The target is a bacterial Ig-like domain-containing protein from Microlunatus endophyticus, possibly just one domain of it. Its site is a largely hydrophobic stretch of strand and loop, dotted with acidic side chains.

Target sequence: MSARLVLDRHTARPGDEVAHMIINDADRPLEFGLGYGLEQHTADGWVEIPVLDVFAAVGLGVDPGMTSRAMTMTVPGDLEPGRYRISKQIWVDQADDRPFRDREECICAEFTVEA

Starting design, a 94-residue minibinder: GRPLPADITISERGRITVEAEPLDDDDDLEDALRFFRDRLPPFSEQLLRRGGLSLEDRARSLRRAIERRFDVLSADAERRGDRYRFRFTLRPRR

Predicted structure:
């Protein structure tokens, strides 16, 4: 997959806004929504942060060679300092009618939360 | 009011994600989204703070909370690994 998730910063404090964008280095359009995941790096690996998120259900895309619009996350106010990552579910626009599952991919970007 | 399609996912760690139709000039749609934002955080904290809950218990509790607060016009549930995904069509109650 030649898609990359990039953030507008490498470090953040609880309550900060972190923007993410998708860079499409592939040769097909990519589709995605506003939703994202947030995980903390722990001794047991990457662990999902249990929060409630509400998003408008919109279909977004980015053409080959382009960068998507910025999408924002507010860092939860109660996060511990440490290593985190934003994960993003994306779908590759295929020329065939392959099953939805085969089109689905996940890309991630890391950042650090400071006190 | 207008039926509201919503995808709601709950994970085994208690994360709840709601994806609902974008707000237009429809006040009923805005009320439904506000309901999620205003009332589910305490609910998700309860689900998180209760140890020993299975994913199925969390999904069942979420389903009941939605049914108690909305008219459920249709629902489709699918387990996908460590989470349940519900595809609802909802109508707000008073």
């Amino acid at each position: 997959m030649s898609a990359r998730l990039v953030l507008d910063r490498h470090t953040a404090r609880p309550g900060d806004e972190v923007a993410h964008m998708i860079i499409n280095d592939a040769d097909r359009p990519l589709e995605f929504g506003l939703g994202y995941g947030l995980e903390q790096h722990t001794a047991d690996g990457w662990v999902e942060i249990p929060v409630l998120d509400v998003f408008a259900a919109v279909g977004l895309g980015v053409d080959p060679g382009m960068t998507s619009r910025a999408m924002t996350m507010t860092v939860p106010g109660d996060l511990e300092p440490g290593r985190y990552r934003i994960s993003k579910q994306i779908w590759v626009d295929q020329a065939d009618d392959r099953p939805f599952r085969d089109r689905e991919e996940c890309i991630c970007a890391e950042f650090t939360v400071e006190a | 009011g207008r039926p509201l399609p919503a995808d709601i996912t709950i994970s085994e760690r208690g994360r709840i994600t709601v994806e609902a139709e974008p707000l237009d000039d429809d006040d009923d749609l805005e009320d439904a989204l506000r309901f999620f934002r205003d009332r589910l955080p305490p609910f998700s904290e309860q689900l998180l703070r209760r140890g020993g809950l299975s994913l199925e218990d969390r999904a069942r509790s979420l389903r009941r909370a939605i049914e108690r607060r909305f008219d459920v016009l249709s629902a489709d549930a699918e387990r996908r690994g460590d989470r349940y995904r519900f595809r609802f069509t909802l109508r707000p109650r008073r």

The binder's second strand pairs backbone to backbone with target V51, D53, F55 and A57, while its first helix covers target P50, L52 and V54. All structures and effects on binding here come from computer prediction, and none is measured. A script chooses the swaps, always in the binder, and each trial is compared with the incumbent, the best design so far.

## Trial 1

What happens with R13G and L48P? The binder's loop residue R13 rests on target V47, and its helix residue L48 on target P50.

Result: Predicted binding is reduced, and the complex cannot be placed reliably. Glycine removes a contacting side chain and proline tends to disrupt helices, so either could be responsible.

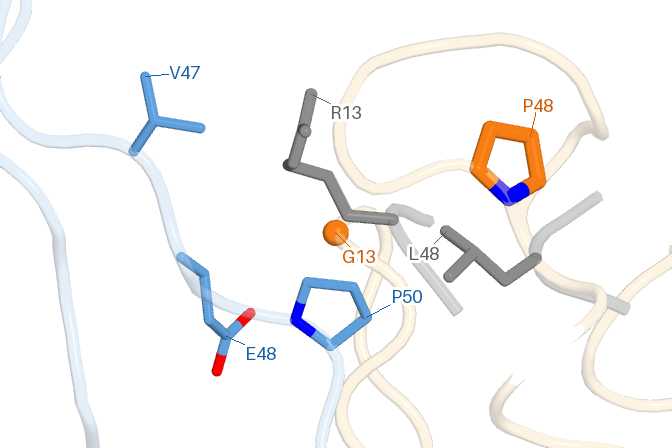
R13G and L48P near target V47, E48 and P50, with old side chains gray, new ones orange and target residues blue. Here and below, any dashes link polar atoms that lie close in one sampled model; the discussion ignores those that don't recur across predictions.

## Trial 2

How do V18Y and R80T fare? V18, in the pairing strand, hydrogen-bonds through its backbone to target D53 and F55 and touches V54. R80, in the third strand, has no lasting partner on the target.

Result: Predicted affinity is lower, with no dependable binding geometry. Tyrosine may be too bulky for the space beside target V54.

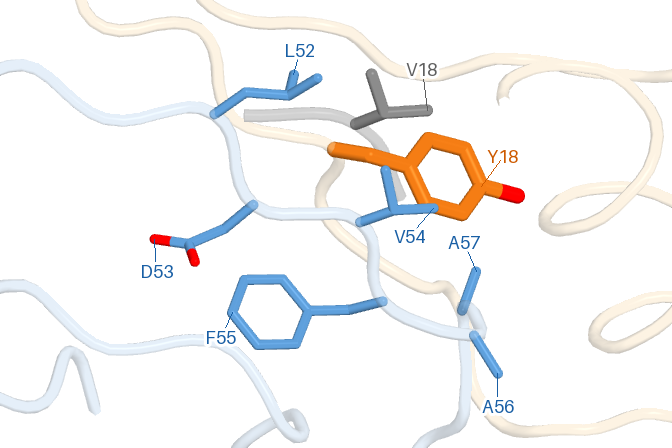
V18Y laid onto the earlier design's pose, beside target L52 through A57.

## Trial 3

What about T17F with R80L? T17, in the pairing strand, lies against target F55, while R80 makes no consistent contact.

Result: The pair reduces predicted binding and leaves the docking uncertain. A second aromatic ring might crowd target F55, though losing R80 could also matter.

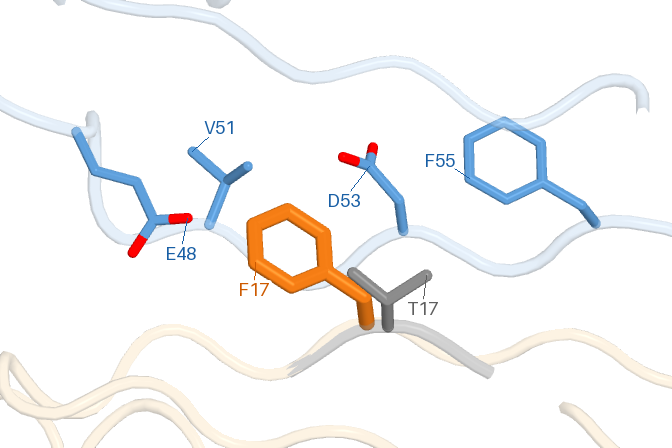
T17F laid onto the earlier design's pose, with target E48, V51, D53 and F55.

## Trial 4

What do R13W and R83S do? R13 touches target V47, and R83, in the fourth strand, forms a salt bridge with target E48.

Result: Predicted binding is reduced, and no trustworthy arrangement emerges. Both swaps remove positive charge near acidic target E48, a plausible cost.

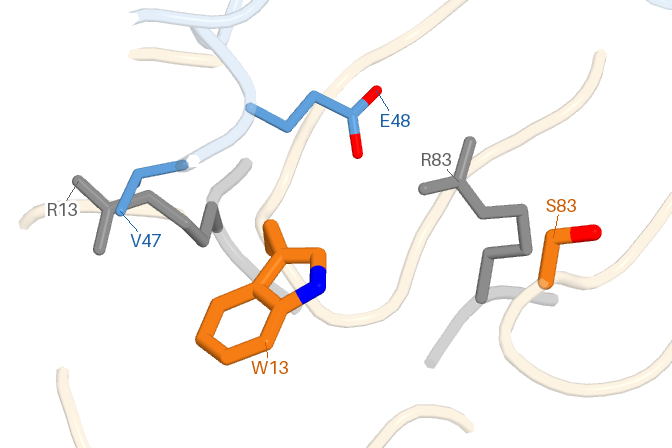
R13W and R83S near target V47 and E48.

## Trial 5

How does the design respond to E19S and L33F? E19, in the pairing strand, leans on target F55, and the helix's L33 grazes target V54.

Result: Predicted affinity falls, and the binder's placement is unclear. Serine may weaken the strand, or the rigid phenylalanine may fit poorly.

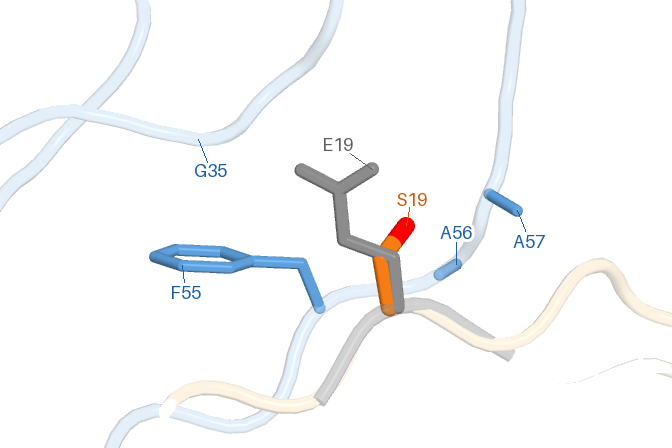
E19S laid onto the earlier design's pose, with target G35, F55, A56 and A57.

## Trial 6

What follows from A20V and R37I? A20, at the end of the pairing strand, makes backbone hydrogen bonds with target F55 and A57. R37, in the helix, lies against target V54.

Result: Predicted binding is greatly improved, and this design becomes the incumbent. V20 keeps the backbone bonds and I37 still meets target V54, while binder E19 and P22 loosen from target F55 and A57, respectively. The contacts alone do not explain the gain. Valine favors strands and isoleucine suits a nonpolar neighbor, so either or both may help.

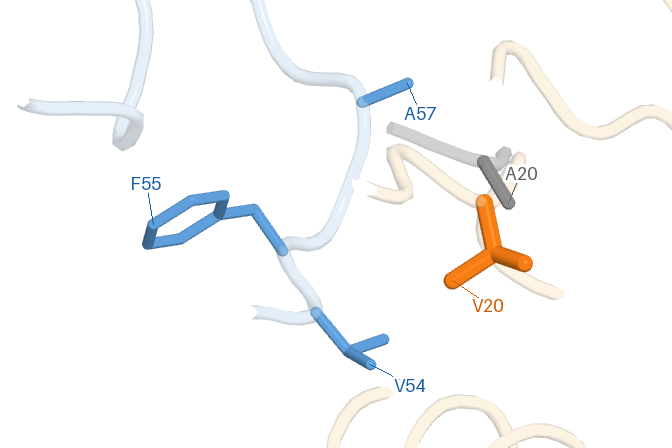
A20V beside target V54, F55 and A57.

## Trial 7

What is the effect of R13G with S74R? R13 now touches target V47 and E48. S74, in the third strand, has no regular target contact.

Result: Predicted affinity is much lower, and the pose is unreliable. R13G has now appeared in two losing pairs, which casts suspicion on it without isolating it.

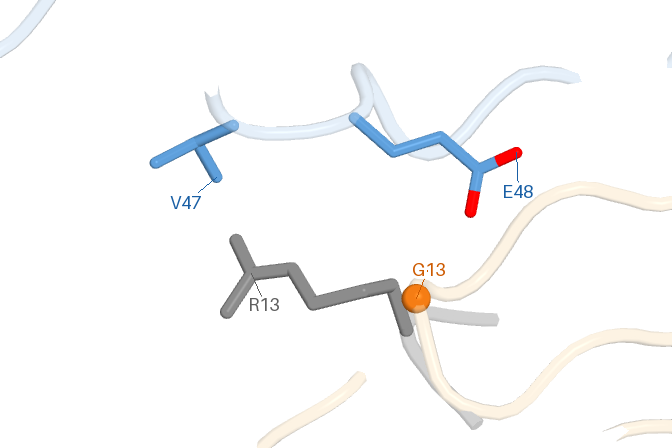
R13G near target V47 and E48.

## Trial 8

Where do L33M and R49A lead? Both sit in the helix, where L33 now touches target F55, and R49 rests on target P50 and forms a salt bridge with target D78.

Result: Predicted binding is essentially unchanged, so the incumbent stays. M33 spreads over target V54, F55 and A56, and binder P22 regains target A57, but A49 loses the salt bridge and only brushes target P50. Gains and losses may cancel.

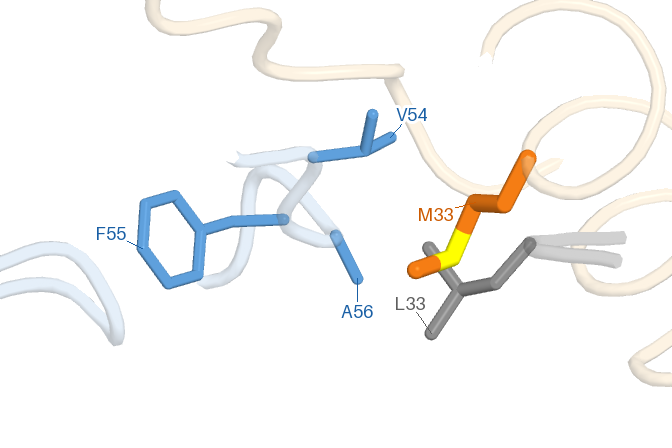
L33M beside target V54, F55 and A56.

## Trial 9

How do G14W and E21L play out? G14, at the start of the pairing strand, skims target P50 and V51. E21, in the loop beyond it, lightly touches target A57.

Result: Predicted binding drops sharply, with no convincing complex. There may be no room for tryptophan where glycine passes so close to the target.

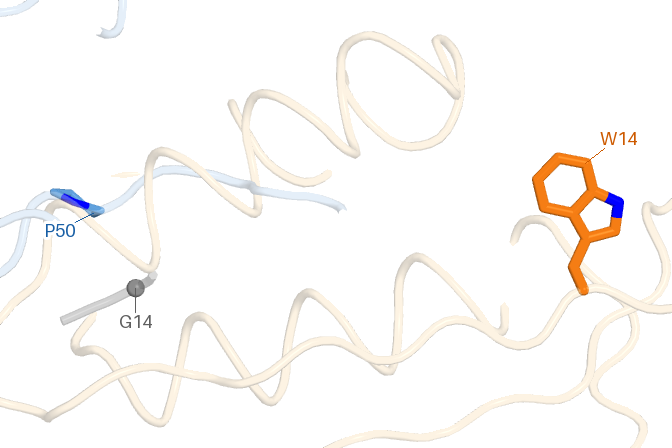
G14W laid onto the earlier design's pose, near target P50.

## Trial 10

What comes of V20L and L40F? V20 pairs through its backbone with target F55 and A57, and the helix's L40 now only grazes target L52.

Result: Predicted affinity is lower. Yet L20 keeps the backbone bonds and reaches target V54, and F40 settles against target L52, so the contacts do not explain the loss. Leucine's weaker preference for strands may contribute.

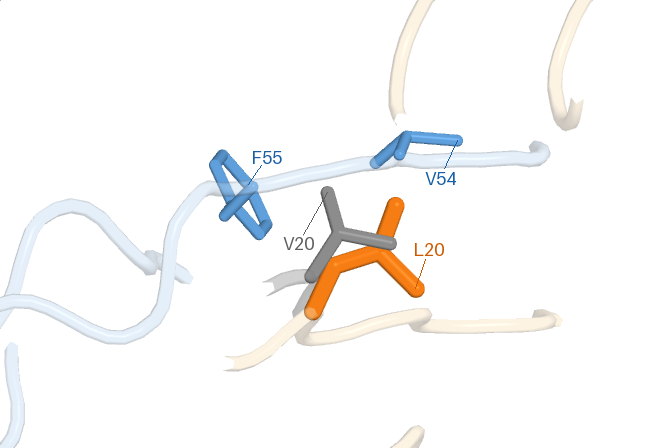
V20L beside target V54 and F55.

## Trial 11

What happens with R15L and I16K, both in the pairing strand? R15 forms a salt bridge with target D53, hydrogen-bonds to the backbone of Y36 and touches E48 and V51. I16 pairs with target V51 and D53 and rests on L52.

Result: Predicted binding is greatly reduced, and the docking becomes uncertain. Leucine cannot make arginine's polar bonds, and lysine brings charge to a greasy patch; both probably hurt.

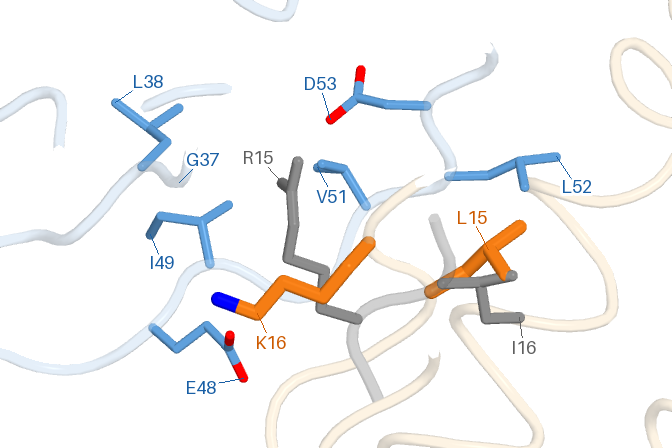
R15L and I16K laid onto the earlier design's pose, among target E48, V51, L52, D53 and their neighbors.

## Trial 12

How do R13M and E19D fare? R13 lies against target V47 and E48, while E19 makes glancing contact with target F55 and A57.

Result: The pair lowers predicted affinity steeply and yields no reliable structure for the complex. Methionine keeps much of arginine's reach but lacks its charge, and aspartate is a poor strand former. Either could account for the loss.

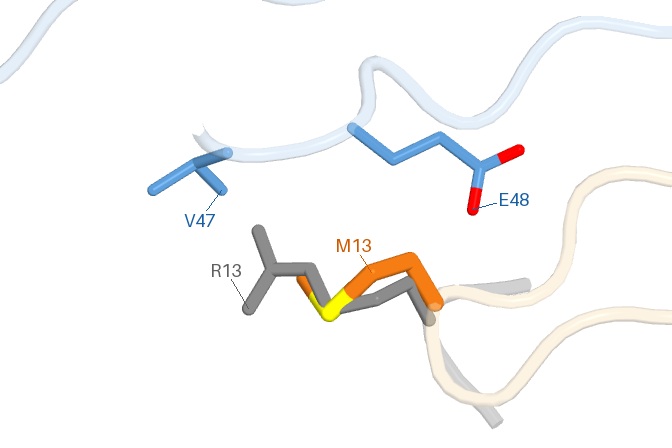
R13M near target V47 and E48.

## Trial 13

What do I16L and R49N do? I16 pairs with target V51 and D53 and touches L52. R49 contacts target P50 and makes the salt bridge to D78.

Result: Predicted binding is much reduced, with the binder's position in doubt. Since trial 8 tolerates losing R49, isoleucine's branched shape may be what matters, although asparagine could also weaken the helix.

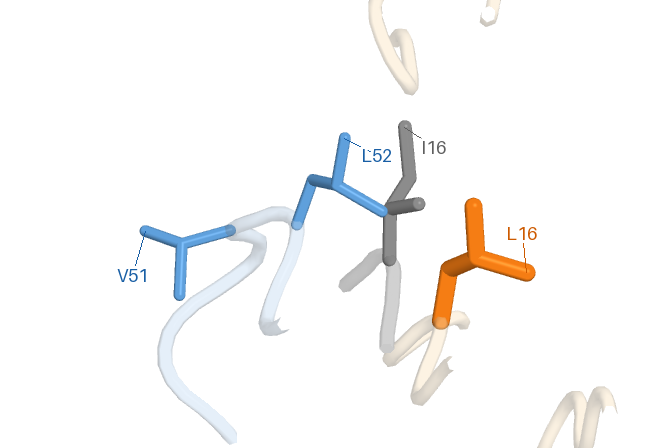
I16L beside target V51 and L52.

## Trial 14

What about L33M with S44H, both in the helix? L33 touches target F55, and S44 has no persistent target contact.

Result: Predicted affinity is much higher, making this design the incumbent. M33 covers target V54, F55 and A56, while H44 hydrogen-bonds to the backbone of target P50 and nestles against V51 and L52. Binder R15 gains target P50 and binder F36 gains target V54, though R49's salt bridge is lost. Histidine plausibly fills a gap that serine leaves open, but neither swap is tested alone.

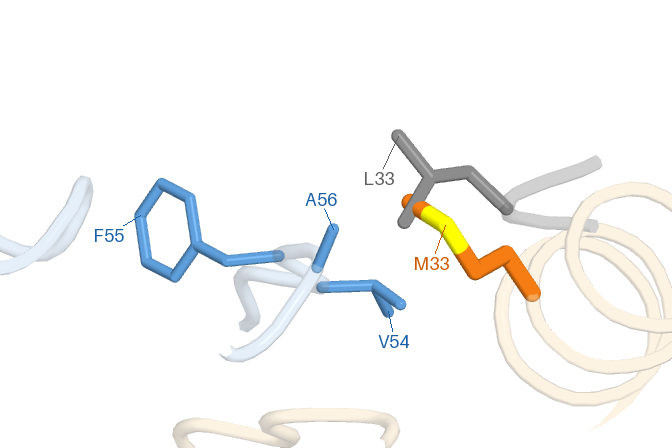
L33M beside target V54, F55 and A56.

## Trial 15

How does the design respond to I16F and L40I? I16, from the pairing strand, and L40, from the helix, both press on target L52.

Result: Predicted binding is greatly reduced, and no dependable pose is found. The new side chains are still hydrophobic, which suggests that shape matters around target L52.

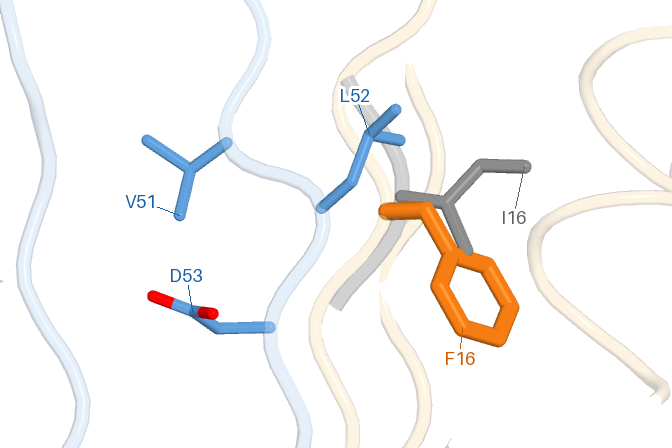
I16F beside target V51, L52 and D53.

## Trial 16

What follows from P22Y and M33L? The loop's P22 touches target A57, and M33 spans target V54, F55 and A56.

Result: Predicted affinity is far lower, and the arrangement is uncertain. Leucine at 33 gives a plausible complex in earlier designs, so losing the loop's rigid proline may add to any cost of giving up methionine.

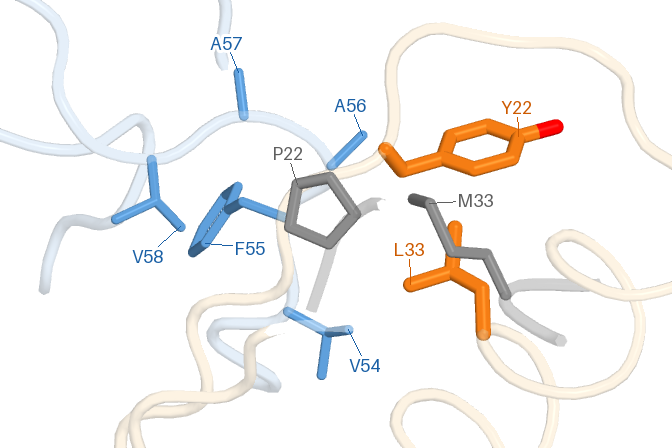
M33L and P22Y near target V54 through V58.

## Trial 17

What is the effect of H44S and R83K? H44 bonds to the backbone of target P50 and touches V51 and L52. R83 forms a salt bridge with target E48.

Result: Predicted binding is strongly reduced. S44 touches only target L52, K83 holds no steady contact despite its charge, and binder R15 loses target P50. Losing the hydrogen bond, the salt bridge or both is the likely cause.

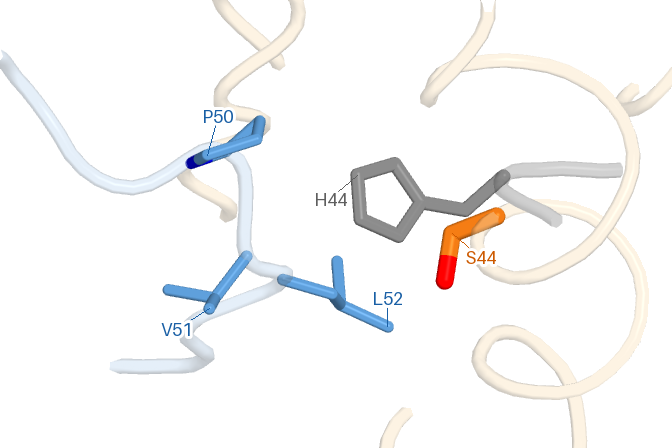
H44S beside target P50, V51 and L52.

## Trial 18

Where do V20G and E21Q lead? V20 makes backbone bonds with target F55 and A57, and E21 just brushes target A57.

Result: Predicted affinity falls a long way, with no credible docking. Flexible glycine may fray the end of the pairing strand, though E21Q could contribute.

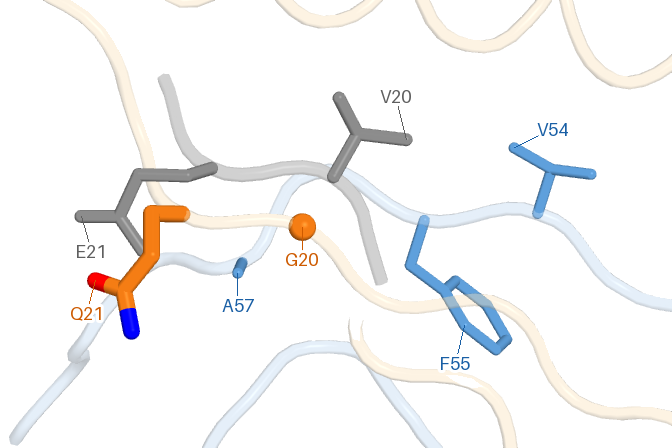
V20G and E21Q laid onto the earlier design's pose, with target V54, F55 and A57.

## The final design

The best design comes from trial 14 and carries A20V, L33M, R37I and S44H. Its predicted binding is greatly improved over the start, and its interface is modelled with confidence.

Final sequence: GRPLPADITISERGRITVEVEPLDDDDDLEDAMRFFIDRLPPFHEQLLRRGGLSLEDRARSLRRAIERRFDVLSADAERRGDRYRFRFTLRPRR

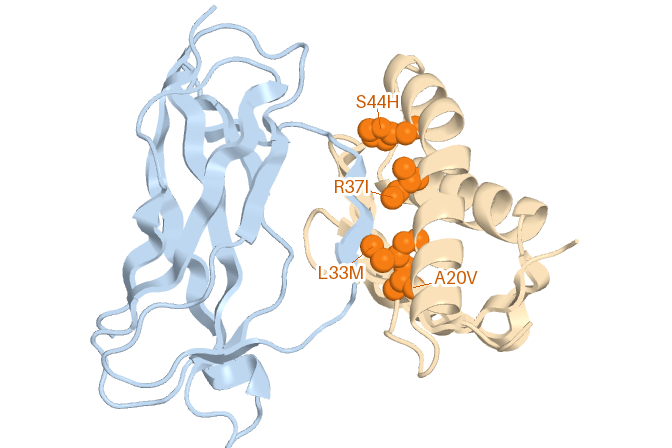
The final complex, with the target pale blue, the binder pale orange and the side chains that differ from the start as orange spheres.

## What this target wants

The predictions favor a strand that pairs with target V51 through A57, using the compact, branched binder residues I16, V18 and V20, with T17 against target F55. They favor a helix that covers the neighboring hydrophobic side chains: binder M33, F36 and I37 at target V54, L40 and P41 at target L52, and L48 at target P50. Histidine at binder position 44 combines packing with a hydrogen bond to the target backbone.

For the acidic residues, the favored design keeps arginines: binder R15 at target D53, and binder R13 and R83 at target E48, which also hydrogen-bonds to binder S11. The salt bridge to target D78 appears dispensable.

The predictions argue against removing those arginines, putting bulky rings at binder positions 14 or 16 through 18, reshaping the side chains at 16 and 40, or placing glycine in the strand and new proline in the helix. Because every trial changes two residues, these preferences for single positions remain inferences.